The starting design is a 78-residue minibinder that lays its first strand alongside a strand of its target, an SGNH hydrolase-type esterase domain-containing protein from Lactobacillus porci.

Target sequence: MAAGLPASKKLVLIGLGTNGYLEKSTITQTVKELKGREIYWINNNVDRDWEESNNELIAEAAKKYKNVHMIDWKNASMDHDEWFADGIHPTEDGIKAMTTLVARTILVDEGLKKF

Starting design: LDLEIFFDPGQVPSMEVPLDPDTGVHLRYRYDPATRTALSEILDADDNVLRRRTLDYTNRTVTNTDEDGNTITLPLPR

Predicted structure:
Amino acid sequence: MAAGLPASKKLVLIGLGTNGYLEKSTITQTVKELKGREIYWINNNVDRDWEESNNELIAEAAKKYKNVHMIDWKNASMDHDEWFADGIHPTEDGIKAMTTLVARTILVDEGLKKF
Amino acid sequence: LDLEIFFDPGQVPSMEVPLDPDTGVHLRYRYDPATRTALSEILDADDNVLRRRTLDYTNRTVTNTDEDGNTITLPLPR
Repeated sequence: MAAGLPASKKLVLIGLGTNGYLEKSTITQTVKELKGREIYWINNNVDRDWEESNNELIAEAAKKYKNVHMIDWKNASMDHDEWFADGIHPTEDGIKAMTTLVARTILVDEGLKKF
Repeated sequence: LDLEIFFDPGQVPSMEVPLDPDTGVHLRYRYDPATRTALSEILDADDNVLRRRTLDYTNRTVTNTDEDGNTITLPLPR
């Protein structure tokens, strides 16, 4: 066993809320079960009734919990119809854009914490 | 960095995320609709698997396999 193991950064990327209403109790339980992790929760851009409510709950969690960070996919993607096949599921270009946003957000946040 | 991914099943078919540009450590994620499972791997710059996670949406489990081959299966949240 290696001596002197460093404190590891343990991250979780969550993309939940695209296929139904989230409940606040579900978010609270998820954050509780992931105590000790940095949680990056992607909000939603879906042509569905639950989009607004779910994005509000995700934003509230990011304000309430210090270890919850929202990735604002909705704002980044709202003017890019070509990133969506059916208003819900991303195209190949949509996945590339989402990946770029995710990677950029995580790398910047983790780097900023080191400075 | 250790990154664990939870997407709604089928929302994202695949994704590759750089985790440490200095070392080349990265994550590869792929969802298989036929089995309703997602495979998530942490890889080094030579694509050696450092950690593997399998998400099984039918049985609602996550199976973690570390680089020594040790495996733990835990319930997947709804």

Binder D2, E4, F6 and D8 form backbone hydrogen bonds along target L11, L13 and G15, while binder L3, I5 and F7 pack against the target. The binder's next loop and second strand cover the helical target residues I95, M98, T99 and A103. All structures and outcomes here are computed rather than measured, with each effect drawn from a comparison of predicted interfaces.

Each mutant is compared with the parent, the best design so far. Residues belong to the binder unless marked as the target's.

## Mutant 1

Q: What does I to A at position 5 do in the first strand?

A: It is predicted to be neutral. Alanine still reaches target L13, and F7 now packs there too, perhaps making up for the lost bulk.

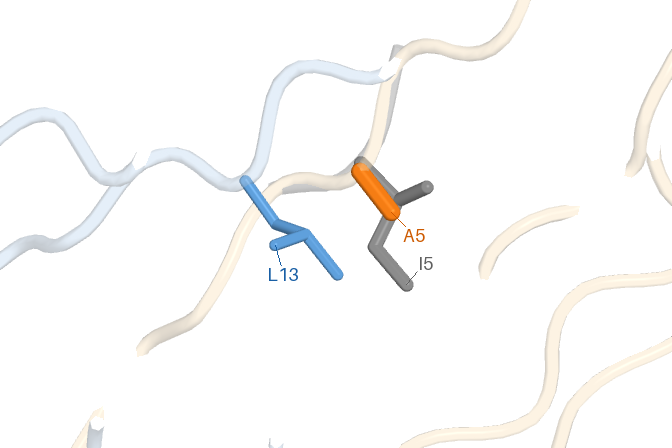
I to A at position 5 beside target L13, with the old side chain gray, the new one orange and target residues blue. Throughout, dashed lines are the polar contacts of just the one model drawn; the discussion ignores those that don't recur across predictions.

## Mutant 2

Q: How does F to L at position 7 fare with V to A at position 12?

A: The pair ranks far worse. F7 rested on target G15 and I42, and loop residue V12 on target I95, whereas their smaller replacements only graze the surface. Lost hydrophobic packing is the likely cause, though the mutations cannot be separated.

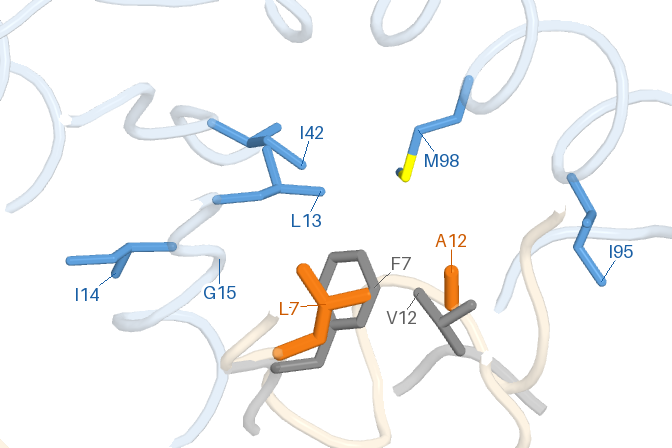
F to L at position 7 and V to A at position 12, with target G15, I42, I95 and M98.

## Mutant 3

Q: Does reversing a charge, E to R at position 16, matter?

A: It is predicted to be tolerated. Either side chain on this second-strand site hardly reaches target T99, so its charge probably counts for little.

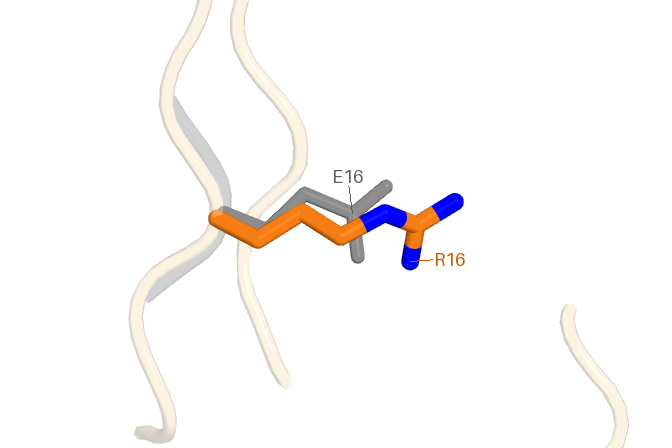
E to R at position 16, with no target residue near enough to draw.

## Mutant 4

Q: What follows from L to V at position 3?

A: The mutant ranks about the same. Valine keeps target L11 but gives up target V12, L13 and I106, suggesting that a smaller hydrophobic residue suffices on this part of the first strand.

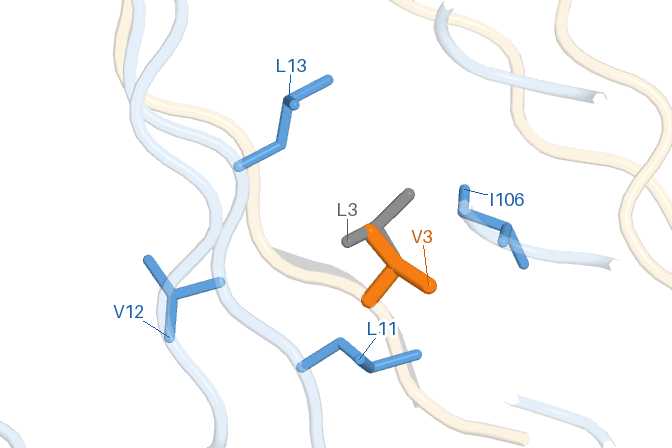
L to V at position 3, with target L11, V12, L13 and I106.

## Mutant 5

Q: What about Q to D at position 11 with V to L at position 12?

A: These loop mutations are predicted to be damaging together. Aspartate hydrogen-bonds to target T18 but lacks glutamine's bond to the backbone of target I88, and leucine only brushes target I95, where valine packed. Either loss could be responsible.

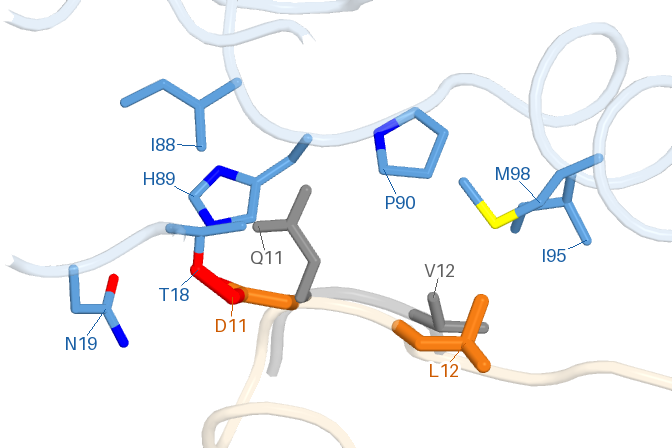
Q to D at position 11 and V to L at position 12, with target T18, I88, I95 and M98.

## Mutant 6

Q: How does L to M at position 1 fare with V to L at position 17?

A: The pair ranks better and becomes the parent. At the chain's start, methionine keeps target L11 and adds target I106 and L112. In the second strand, leucine extends the contact from target A103 to target T99 and V102. Longer nonpolar side chains plausibly cover this surface more fully, though neither is tested alone.

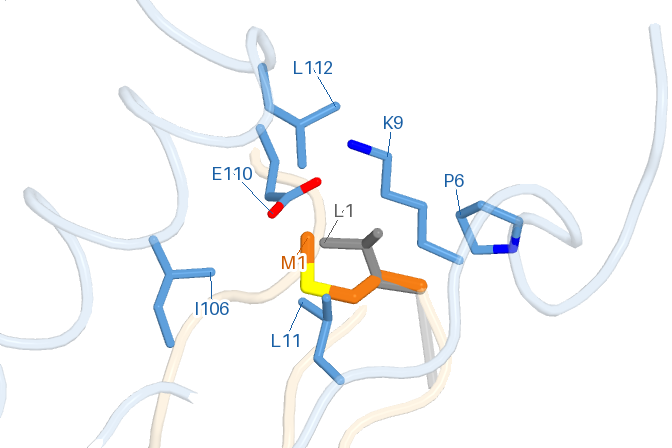
L to M at position 1, with target L11, I106 and L112.

## Mutant 7

Q: What comes of L to N at position 3 with L to F at position 50?

A: The combination is predicted to be deleterious. Asparagine hydrogen-bonds to the backbone of target L11 but leaves target V12, and M1 loses its packing. Position 50 has no consistent target contact either way, so a polar group among nonpolar neighbours at position 3 is the likelier cause.

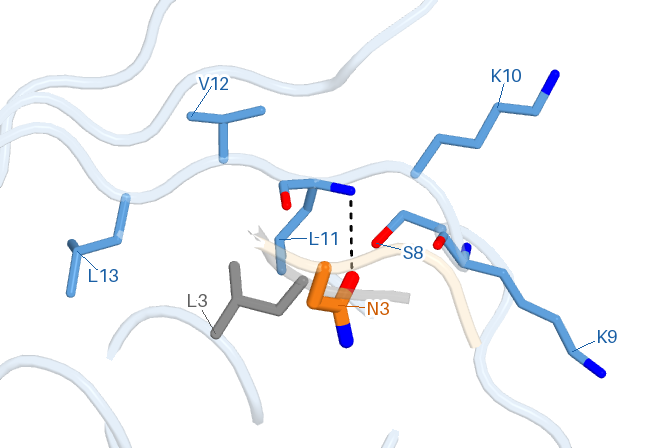
L to N at position 3, with target L11, V12 and L13.

## Mutant 8

Q: And E to K at position 16 with D to P at position 20?

A: This mutant ranks worse. Lysine, like glutamate, only skims target T99. Proline gains packing on target I106 and L107, but M1 loses target I106 and L74 loses target L34. Proline lacks a backbone NH and may distort the second strand.

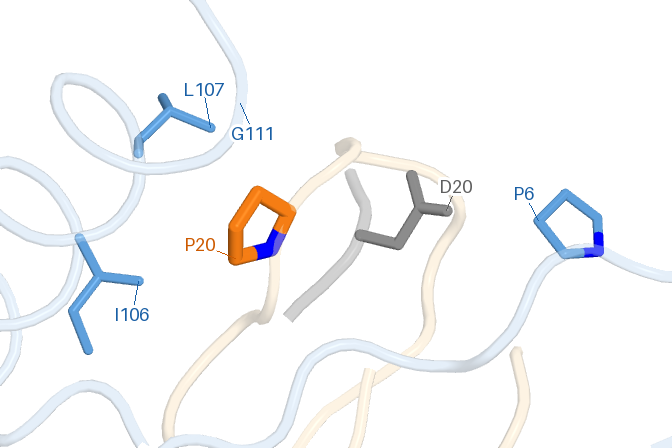
D to P at position 20, with target I106 and L107.

## Mutant 9

Q: What is the effect of I to R at position 42 with L to F at position 74?

A: It is predicted to be damaging. L74, in the seventh strand, sat against target L16, T30 and L34, while phenylalanine finds no lasting contact, perhaps because its ring does not fit. Position 42 stays off the interface, although arginine could disturb the binder's own fold.

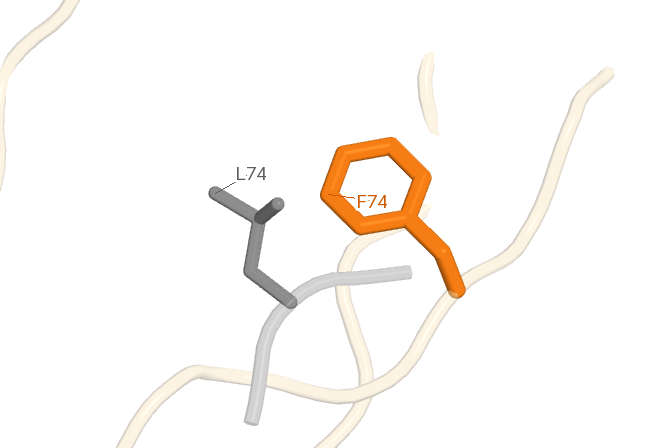
L to F at position 74, with the old binder laid onto the new pose and no target residue near enough to draw.

## Mutant 10

Q: How does Q to Y at position 11 turn out?

A: It is predicted to be beneficial and is carried forward. Tyrosine gives up the hydrogen bond to target I88, keeps target T18 and adds target P90 and M98. Nearby, P13 settles on target I95. An aromatic ring seems to suit this partly nonpolar patch better than an amide.

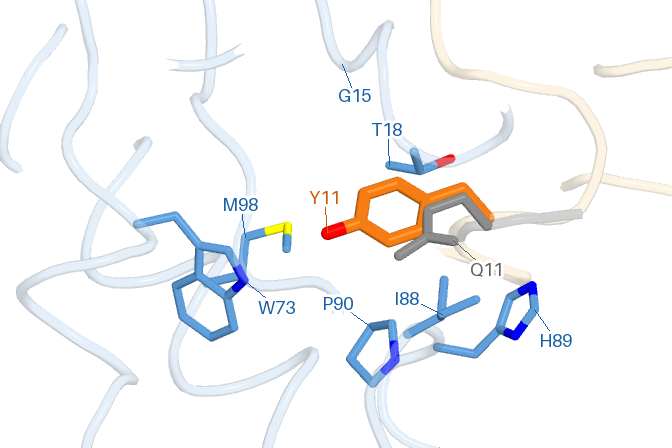
Q to Y at position 11, with target T18, I88, P90 and M98.

## Mutant 11

Q: What about D to T at position 2 with N to G at position 59?

A: The pair is predicted to be advantageous and becomes the parent. Local contacts do not explain why: position 2 keeps its backbone bonds to target K9 and L11, and loop position 59 stays off the interface. Elsewhere, D66 replaces E4 in a salt bridge with target R37, and D68 pairs with target K10. Threonine's preference for strands or glycine's flexibility might allow this shift.

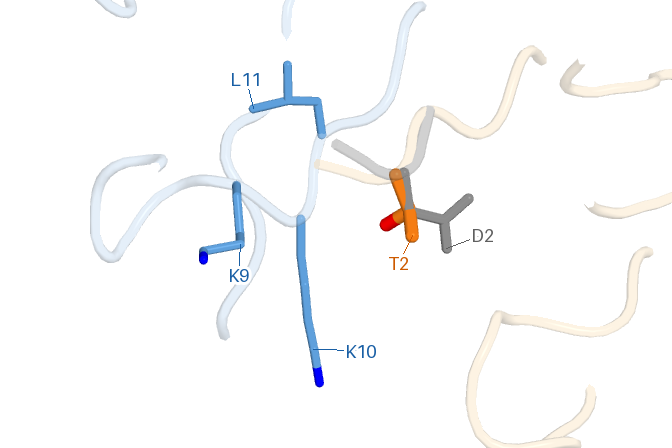
D to T at position 2, with target K9, K10 and L11.

## Mutant 12

Q: What does T to N at position 2 do?

A: It ranks worse. The local backbone bonds persist, but at the binder's far end P77 leaves target G20, and R78 loses target Y21 and E23. Asparagine favors strands less than threonine does, which might alter how the binder sits.

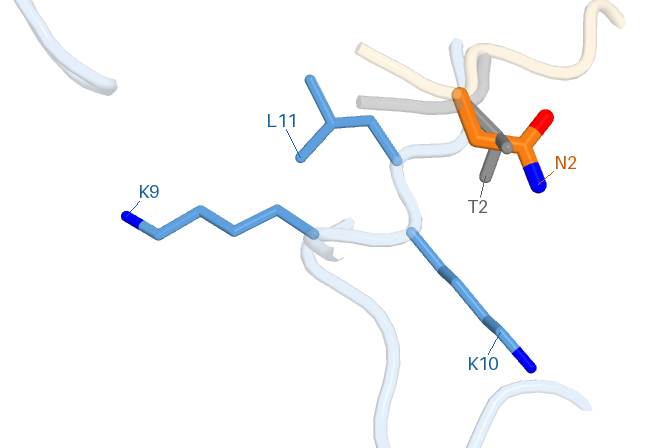
T to N at position 2, with target K9, K10 and L11.

## Mutant 13

Q: How does T to V at position 2 fare with V to I at position 12?

A: The pair is predicted to be neutral. V2 keeps the backbone bond to target L11, though not to target K9, and its branched shape may stand in for threonine's. I12 trades target I95 for target P90 and M98.

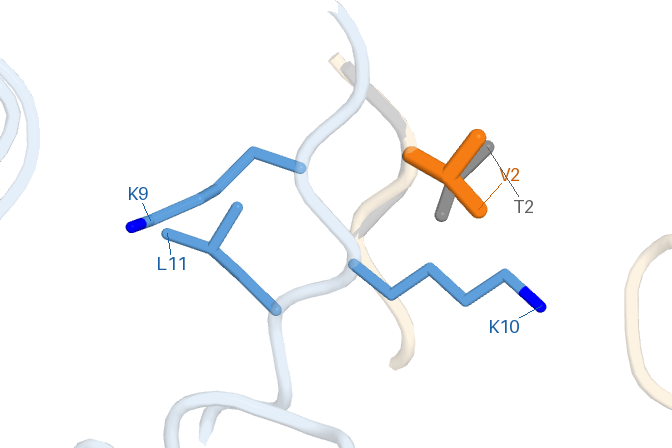
T to V at position 2, with target K9, K10 and L11.

## Mutant 14

Q: And V to I at position 12 alone?

A: It ranks level with the parent. Isoleucine again moves from target I95 to target P90 and M98, apparently an even exchange of nonpolar contacts.

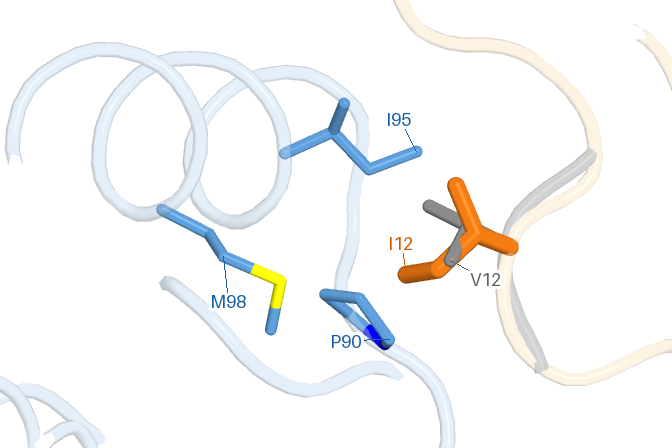
V to I at position 12, with target P90, I95 and M98.

## Mutant 15

Q: What comes of F to R at position 6 with P to S at position 21?

A: The pair is predicted to be strongly deleterious. Arginine keeps the strand pairing and gains a salt bridge to target E33, but D66 and D68 lose theirs to target R37 and K10. In the loop, serine swaps proline's packing on target L107 and K113 for a hydrogen bond to the backbone of target K114. The new polar contacts seem a poor exchange, though neither mutation is isolated.

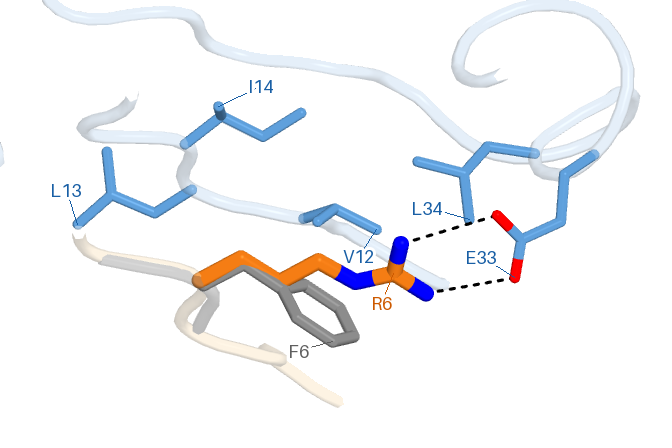
F to R at position 6, with target V12, E33 and L34.

## Mutant 16

Q: What does M to F at position 15 do in the second strand?

A: It is predicted to be tolerated. Phenylalanine holds target T99 but loses target M98. Meanwhile Y11 gains target H89 and V12 gains target P90, which may compensate.

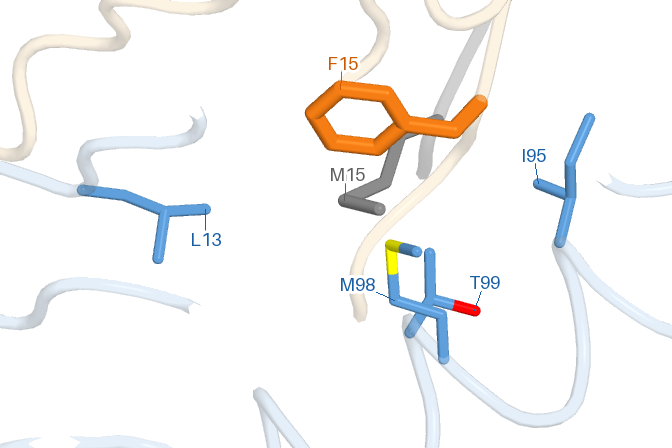
M to F at position 15, with target M98 and T99.

## Mutant 17

Q: What about V to I at position 12 with P to V at position 18?

A: The ranking is essentially unchanged. I12 again meets target P90 and M98. V18 loses proline's contact with target A103 and only grazes target L107, so that second-strand contact appears dispensable.

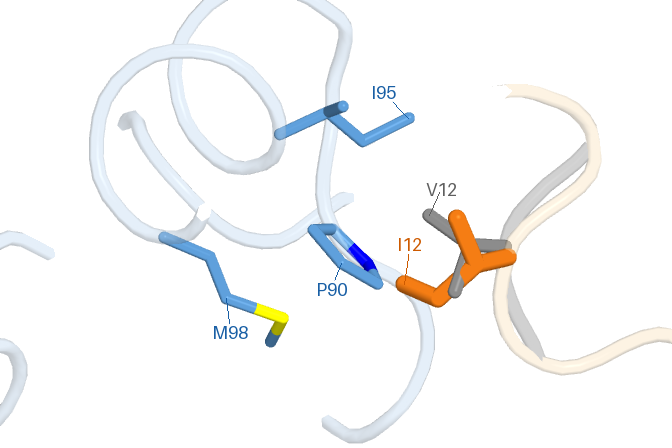
V to I at position 12, with target P90, I95 and M98.

## Mutant 18

Q: How does M to G at position 1 fare with M to F at position 15?

A: The pair is predicted to be neutral. Glycine replaces packing on target K9, L11 and L112 with a backbone bond to target P6, while F15 behaves as it did alone. This hints that L17 mattered more than M1 in mutant 6, unless the new bond offsets the loss.

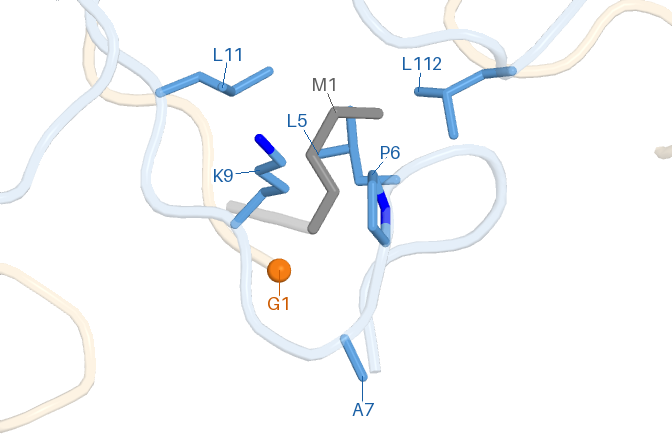
M to G at position 1, with target P6, K9, L11 and L112.

## Mutant 19

Q: What follows from L to W at position 3 with L to H at position 74?

A: The mutant ranks far worse. Tryptophan keeps target L11 and reaches target I106, but leaves target V12 and L13. Histidine loses leucine's hold on target T30, E33 and L34, and the D66 and D68 salt bridges disappear. Either ring may fit poorly where leucine sat.

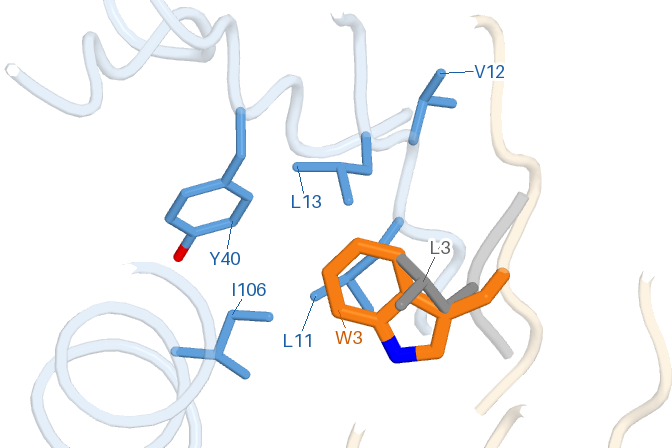
L to W at position 3, with target L11, V12, L13 and I106.

## The resulting design

The best design is mutant 11, which ranks far better than the start and has a confidently predicted interface. It carries L to M at position 1, D to T at position 2, Q to Y at position 11, V to L at position 17 and N to G at position 59.

Final sequence: MTLEIFFDPGYVPSMELPLDPDTGVHLRYRYDPATRTALSEILDADDNVLRRRTLDYTGRTVTNTDEDGNTITLPLPR

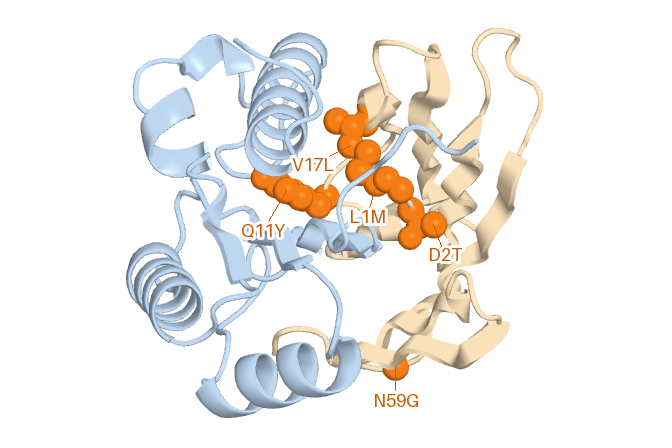
The final complex, with the target pale blue, the binder pale orange and side chains that differ from the start as orange spheres.

## What this target wants

The predictions favor a binder strand paired along target K9 to G15, with branched threonine or valine at position 2, a medium aliphatic residue at position 3, and phenylalanine retained at positions 6 and 7. They favor tyrosine at position 11 against target P90 and M98, valine or isoleucine at position 12, and probably leucine at position 17 against target V102 and A103. On the other flank, they favor L74 against target T30 and L34, and acidic residues at positions 66 to 68 facing target K10 and R37. Positions 1, 5, 15, 16 and 18 allow some variation.

The predictions disfavor asparagine at position 2. On evidence from paired mutations only, they also argue against shrinking positions 7 and 12 together, asparagine or tryptophan at 3, aspartate at 11 with leucine at 12, proline at 20, arginine at 6 with serine at 21, and rings at 74.